The binder covers a surface of the bacterial ribosomal silencing factor RsfS where strands bearing aromatic, aliphatic and acidic side chains meet neighboring loops and helices.

Target sequence: MSKTVLKNLDLIAQTIYDKKGFNILALDVRDFSTMTDFYVIAEGNIDRHVKSIAKTIEEVMTLGGDELLHIEGIKAPDWLVMDYGEIIIHLFIPELRERYALEQLWQQAKIVDLHINVKEN

The starting design is a helical minibinder of 67 residues: DDAIRGALEFLESTDYTSLFMVRIIIEIVEYMLMVLDERGDEEDDDLKEELEEFLEELQEAEEEMSQ

Modelled complex:
């Protein structure tokens, strides 16, 4: 297990949280995925918020030396996927996650403990 | 309504023009089939057949795009 991958999971999660993304989940999918080792799943309020979160993730990851391999959005985007090789990030608007119960589809995957700083009010 | 049927309808409406997106959708459909198999509900037989047909279409698209 690469320490860089675990560090990047935390970095991605922290970035999403700082941008007011929510329902952040990291999954170990190595037992069933042929495309990646980990998923990060999170929500933004609307398509513009999802896009803003993705842009900030890309900026932060590039500064850390990780190149985005592929990014693709569905609709405007209501669903946006970012590929970093060992990590694939799924960002949704709430209507898609609620209507399609997408996090329930992956609930059998092993949850990865994320270490992010949560600011108190 | 069943969340998997709703997801299938959404995924079938997706304009997937890239090999990357086809592969993402294939993994989701395969995972949906695994969930239905674990439920073991005969009411899901038609939905499983629809997912299997969609999976075949995706796999053909994947093979064509990867040449």
């Amino acid at each position: 297990m690469s320490k860089t991958v675990l560090k990047n999971l935390d970095l991605i999660a922290q970035t999403i949280y700082d941008k007011k993304g929510f329902n952040i989940l990291a999954l170990d999918v190595r037992d069933f995925s042929t495309m990646t080792d980990f998923y990060v799943i999170a929500e933004g309020n609307i398509d513009r918020h999802v896009k803003s979160i993705a842009k900030t993730i890309e900026e932060v990851m590039t500064l850390g030396g990780d190149e985005l391999l592929h990014i693709e959005g569905i609709k405007a985007p209501d669903w946006l996927v970012m590929d970093y090789g060992e990590i694939i990030i799924h960002l949704f608007i709430p209507e898609l996650r609620e209507r399609y119960a997408l996090e329930q589809l992956w609930q059998q995957a092993k949850i990865v403990d994320l270490h992010i700083n949560v600011k108190e009010n | 309504d069943d969340a998997i049927r709703g997801a299938l309808e959404f995924l079938e409406s997706t304009d997937y023009t890239s090999l990357f997106m086809v592969r993402i959708i294939i993994e989701i459909v395969e995972y949906m089939l695994m969930v239905l198999d674990e439920r073991g509900d005969e009411e899901d037989d038609d939905l499983k057949e629809e997912l299997e047909e969609f999976l075949e279409e995706l796999q053909e698209a994947e093979e064509e795009m990867s040449q």

All structures and effects on binding here come from computer models of the complex, and none is measured. Each variant edits the current lead, initially the starting design.

## Variant 1

Binder Glu27, in helix 2, hydrogen-bonds to target Ser33, Thr34, Tyr39 and the backbone of Thr34 and Met35. What does shortening it with p.Glu27Asp do?

Prediction: The modelled interface is about as good, and the lead stays. Asp27 loses the bonds to target Tyr39 and Met35, which suggests that the remaining loop contacts suffice.

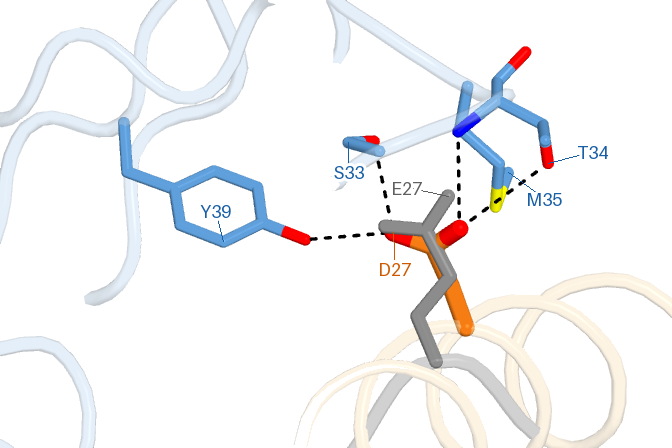
The p.Glu27Asp site, with the old side chain gray, the new one orange, and target Ser33, Thr34, Met35 and Tyr39 blue. Throughout, dashed lines are the polar contacts of just the one model drawn; the description keeps to bonds found in a majority of the models.

## Variant 2

Binder Glu27 holds that loop, while Glu38 only grazes target Gln108. How does p.Glu27Asp + p.Glu38Gln fare?

Prediction: Expected binding is essentially unchanged, so neither edit is kept. Gln38 gains a hydrogen bond to target Gln108, perhaps offsetting bonds that Asp27 gives up.

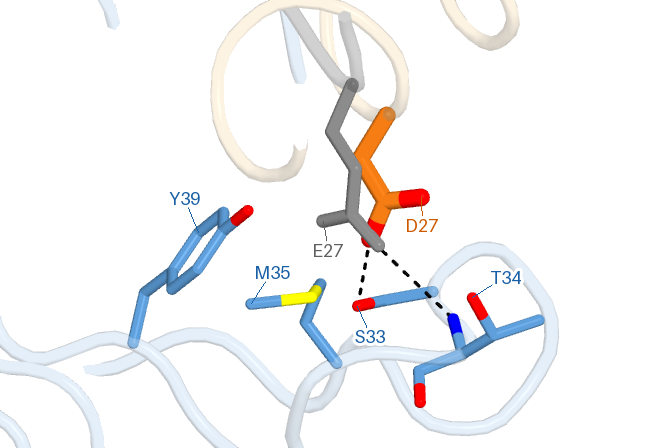
The p.Glu27Asp edit beside target Ser33, Thr34, Met35 and Tyr39.

## Variant 3

Binder Gly6 hardly reaches target Tyr100, and binder Ile24 rests against target Met35, Trp79 and Ile88. What follows from p.Gly6Arg + p.Ile24Leu?

Prediction: The modelled interface improves, making this the current lead. Arg6 lies against target Tyr100, Leu24 meets target Met35 and Val81, and binder Phe20 gains target Ile88. Either the added side chain or the hydrophobic repacking could be responsible.

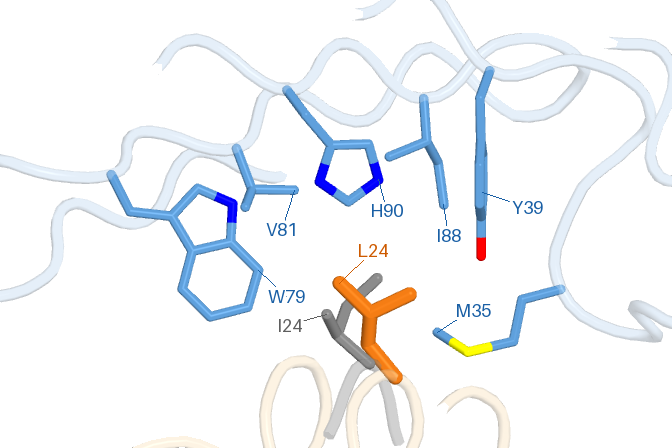
The p.Ile24Leu edit among target Met35, Trp79, Val81 and Ile88.

## Variant 4

In this lead, binder Glu27 bonds to the target's Ser33 to Met35 loop but no longer to Tyr39. What does p.Glu27Asp do here?

Prediction: It is predicted to boost binding and is carried forward. Asp27 keeps the bonds to target Ser33 and Thr34 and adds none, so contacts do not explain the gain. The edit's value apparently depends on the surrounding sequence.

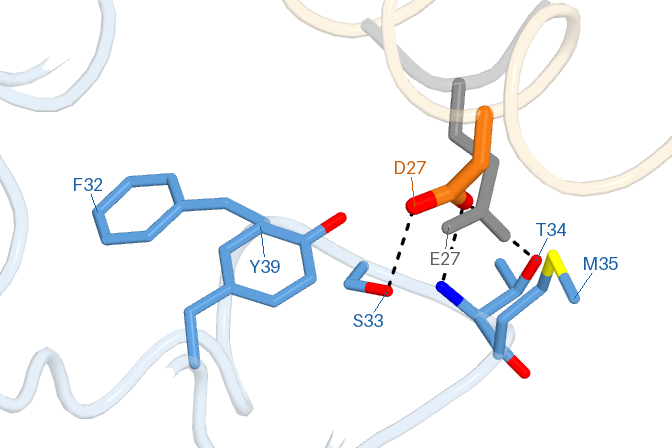
The p.Glu27Asp edit near target Phe32, Ser33, Thr34 and Met35.

## Variant 5

Binder Leu11 touches target Trp79, and binder Met32 touches target Leu105. How does the complex respond to p.Leu11Trp + p.Met32Val?

Prediction: The pair is predicted to destabilize it greatly and is dropped. Trp11 contacts target Tyr100 and Leu105 instead of Trp79. Val32 scarcely reaches target Leu105, whose backbone bond to binder Tyr31 disappears. Either size change may disturb the fit.

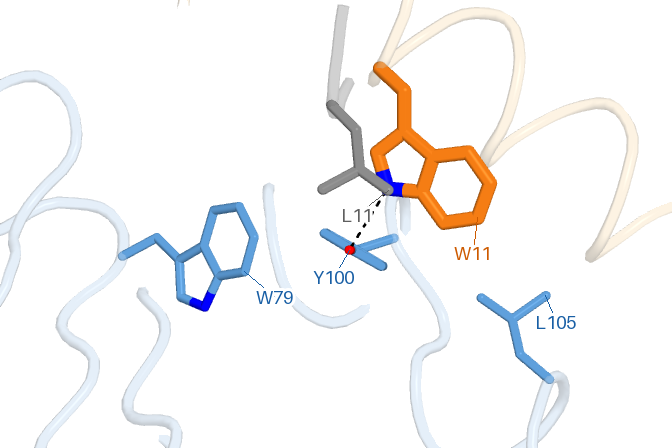
The p.Leu11Trp edit with target Trp79, Tyr100 and Leu105.

## Variant 6

Binder Ile28 sits against target Trp106, and binder Met34 against target Phe32. What comes of p.Ile28Val + p.Met34Ile?

Prediction: Modelled binding holds steady, as does the lead. Val28 still reaches target Trp106, while Ile34 has no lasting contact, suggesting that the methionine's contact is dispensable.

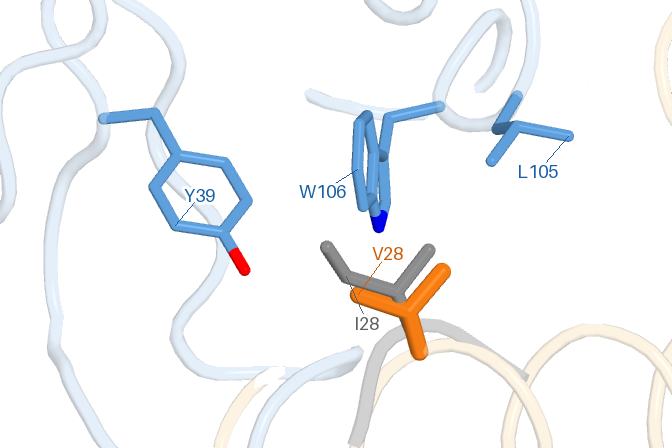
The p.Ile28Val edit near target Tyr39, Leu105 and Trp106.

## Variant 7

Binder Phe10 nestles among target Trp79, Leu96 and Tyr100. Binder Tyr31 contacts target Phe32, Leu105 and Trp106 and bonds to the Leu105 backbone. What is the effect of p.Phe10Val + p.Tyr31Ser?

Prediction: The modelled interface deteriorates sharply, and both edits are discarded. Val10 loses target Trp79, and Ser31 loses target Leu105, though it bonds to the target's Phe32 backbone. Small side chains probably cannot replace the rings' broad packing.

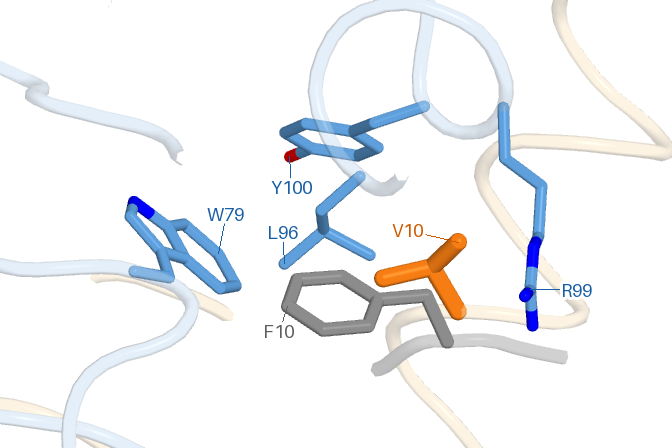
The p.Phe10Val edit among target Trp79, Leu96, Arg99 and Tyr100.

## Variant 8

Binder Asp27 bonds to target Ser33 and Thr34, while binder Tyr31 lies against target Phe32, Leu105 and Trp106. What if acid and ring change places through p.Asp27Tyr + p.Tyr31Glu?

Prediction: The exchange is predicted to diminish binding severely and is not kept. Tyr27 reaches target Tyr39 and Trp106 but forfeits the loop hydrogen bonds, and Glu31 makes only glancing contact. Each may be chemically mismatched to its site.

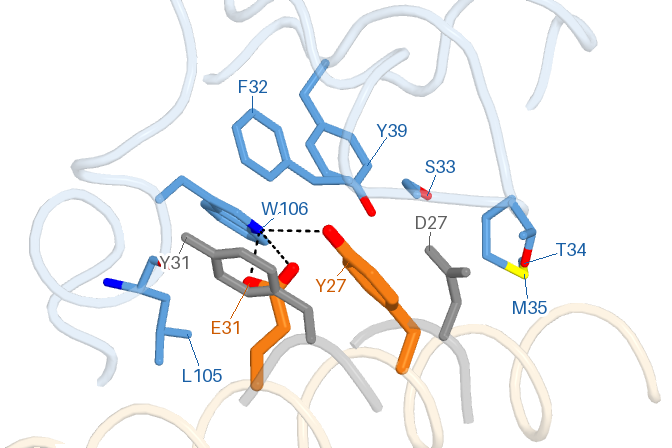
The p.Asp27Tyr + p.Tyr31Glu edits with target Ser33, Thr34, Leu105 and Trp106.

## Variant 9

Binder Phe20, in helix 2, spans target Met35, His70, Glu72, Val81, Asp83 and Ile88. How does this mixed patch receive p.Phe20Gln?

Prediction: A large loss of stability is computed, so Phe20 stays. Of those partners, Gln20 retains only His70. A flexible amide likely covers the strands less well than a flat hydrophobic ring.

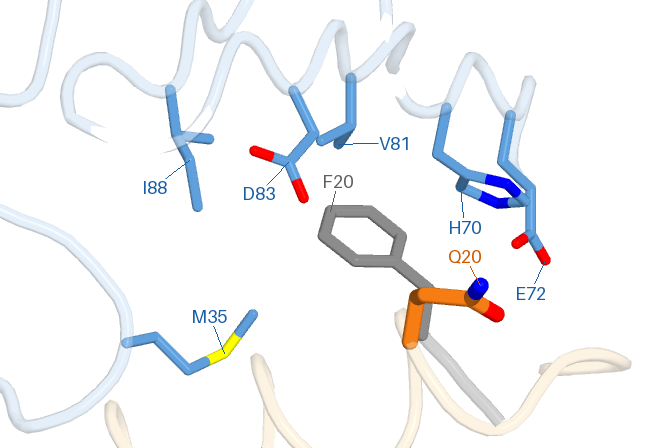
The p.Phe20Gln edit facing target Met35, His70, Val81 and Ile88.

## Variant 10

Binder Met32 leans on target Leu105, whereas binder Glu57, in helix 3, has no regular target partner. What does p.Met32Ile + p.Glu57Lys bring?

Prediction: The modelled interface deteriorates greatly, leaving the lead in place. Ile32 still touches target Leu105, but binder Ile28 loses target Trp106 and binder Tyr31 loses its backbone bond. Branching near the backbone, as with Val32 earlier, may unsettle helix 2, although the charge reversal could also matter.

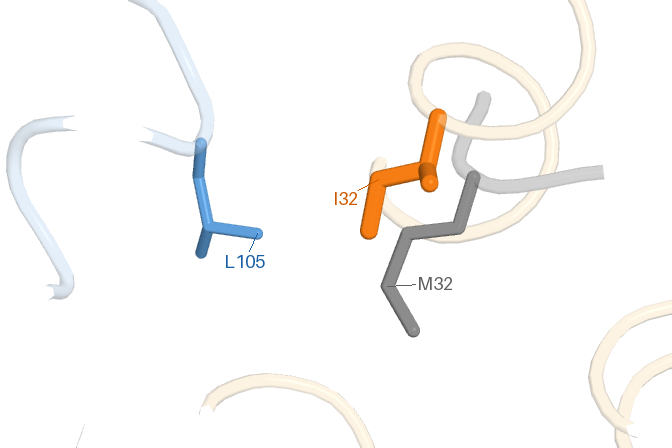
The p.Met32Ile edit beside target Leu105.

## Variant 11

Binder Asp27 bonds to target Ser33 and Thr34 and touches Met35. What happens when p.Asp27Gln supplies a neutral amide?

Prediction: The edit is predicted to diminish binding and is set aside. Gln27 makes the same contacts, so they offer no explanation. Its extra length or missing charge may weaken the hydrogen bonds.

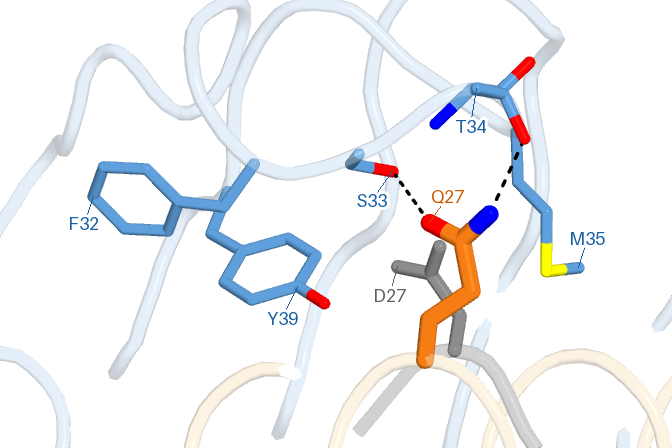
The p.Asp27Gln edit beside target Ser33, Thr34 and Met35.

## Variant 12

Binder Tyr31 combines packing against target Phe32, Leu105 and Trp106 with a backbone hydrogen bond. How does p.Tyr31Leu compare?

Prediction: Leucine is predicted to destabilize the complex strongly, so tyrosine remains. Leu31 keeps target Phe32 and Leu105 but loses Trp106 and the hydrogen bond. Hydrophobicity alone seems insufficient without tyrosine's reach and hydroxyl.

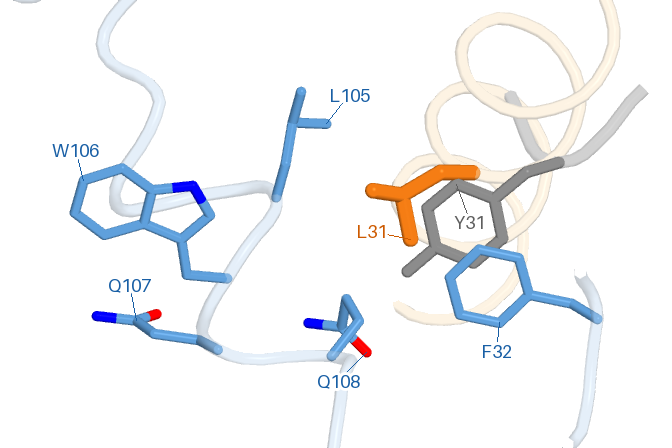
The p.Tyr31Leu edit among target Phe32, Leu105 and Trp106.

## Variant 13

Binder Phe10 and Leu11, in helix 1, share target Trp79, and the phenylalanine also meets target Leu96 and Tyr100. Where does p.Phe10Trp + p.Leu11Met take the design?

Prediction: The modelled interface deteriorates, and the lead stands. Trp10 contacts target Trp79, Phe92, Tyr100 and Leu102, but Met11 finds no consistent partner. The larger ring or the lost leucine contact could account for the decline.

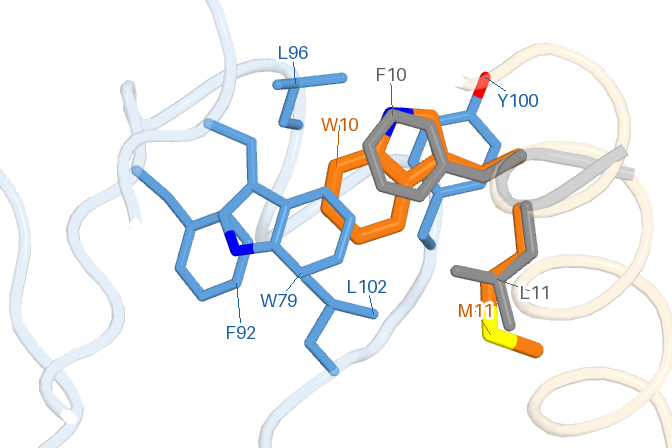
The p.Phe10Trp + p.Leu11Met edits with target Trp79, Phe92, Tyr100 and Leu102.

## Variant 14

Binder Ala3 brushes target Tyr100, Gln104 and Leu105, while binder Met65 makes no sustained target contact. What results from p.Ala3Pro + p.Met65Lys?

Prediction: Together they are predicted to stabilize the complex, giving a new lead. Pro3 settles against target Gln104, which also gains a hydrogen bond from binder Arg6. Proline is often tolerated in a helix's first turn and may help position helix 1, though Lys65 could contribute indirectly.

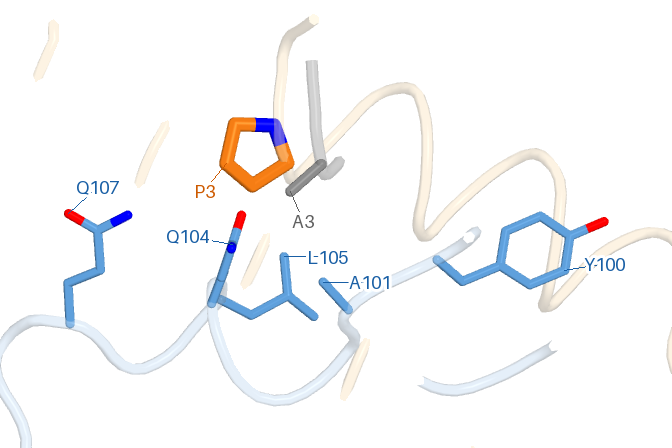
The p.Ala3Pro edit near target Tyr100, Gln104 and Leu105.

## Variant 15

Binder Ser18, in a loop, hydrogen-bonds to target Glu72, and binder Glu42 lacks a steady target partner. What does p.Ser18Thr + p.Glu42Pro change?

Prediction: Computed binding stays level, and the edits are not adopted. Thr18 keeps the bond and adds packing on target Glu72, while Pro42 remains off the interface. Either hydroxyl side chain seems to serve.

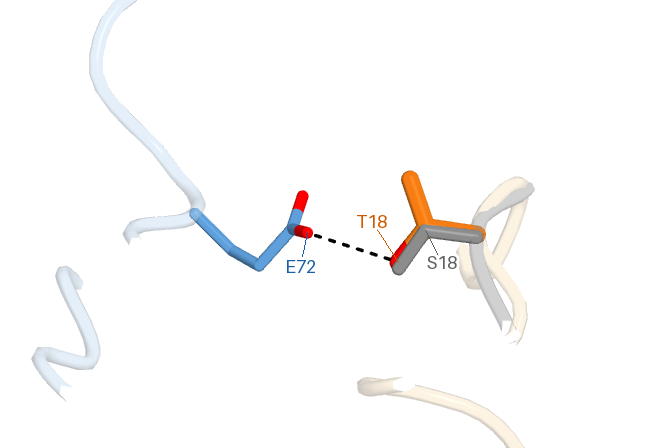
The p.Ser18Thr edit beside target Glu72.

## Variant 16

Binder Arg23 and Asp27 both touch target Met35, and the aspartate bonds to target Ser33 and Thr34. How does the hydrophobic pair p.Arg23Val + p.Asp27Leu fare?

Prediction: It is predicted to diminish binding drastically and is dropped. The binder cannot be placed reliably, so its new contacts are unknown. Leucine's inability to hydrogen-bond through its side chain is a plausible cause, as is the loss of arginine.

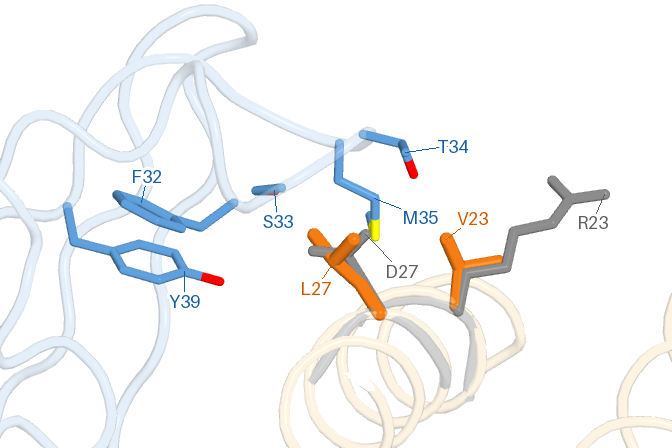
The p.Arg23Val + p.Asp27Leu variant laid onto the lead's pose, beside target Ser33, Thr34 and Met35.

## Variant 17

The target patch under binder Phe20 includes acidic Glu72 and Asp83 alongside Met35, His70, Val81 and Ile88. What does a positive charge from p.Phe20Arg do?

Prediction: The modelled interface deteriorates steeply, and the lead is retained. Arg20 forms a salt bridge with target Asp83 and touches His70 but abandons the hydrophobic partners. As with glutamine, polar contacts apparently cannot repay the lost packing.

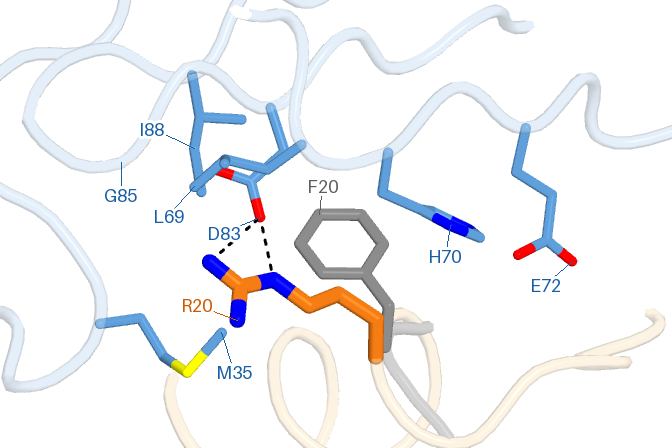
The p.Phe20Arg edit facing target Met35, His70, Glu72 and Asp83.

## What the target wants

The best design is variant 14, which carries p.Ala3Pro + p.Gly6Arg + p.Ile24Leu + p.Glu27Asp + p.Met65Lys. Its interface is confidently modelled and predicted to be far better than the starting one.

Final sequence: DDPIRRALEFLESTDYTSLFMVRLIIDIVEYMLMVLDERGDEEDDDLKEELEEFLEELQEAEEEKSQ

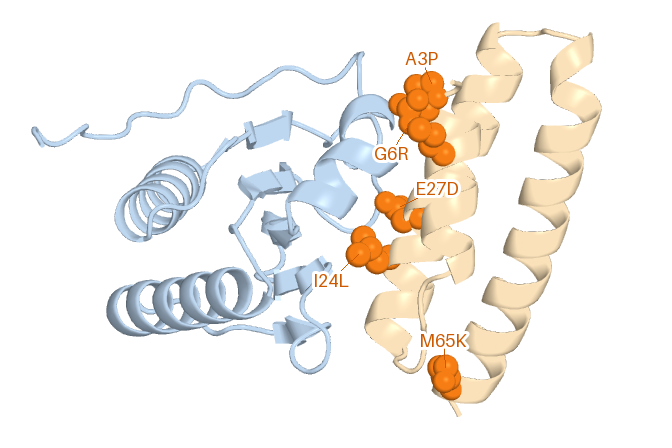
The final complex, with the target pale blue, the binder pale orange and side chains that differ from the start as orange spheres.

The predictions favor three anchors on binder helix 2. Phe20 lays a hydrophobic ring across the target's strands, Asp27 offers a short acid to target Ser33 and Thr34, and Tyr31 combines aromatic packing with a bond to the target's Leu105 backbone. Single edits support each choice.

Paired edits give less certain support for keeping binder Phe10 and Leu11 against target Trp79, and unbranched Met32 against target Leu105. Binder Pro3, Arg6, Leu24 and Lys65 belong to favorable pairs, but none is tested alone.

The models disfavor glutamine or arginine at binder position 20, neutral replacements at 27 and loss of the ring at 31. They favor preserving these anchors, even when a replacement offers a new hydrogen bond or salt bridge.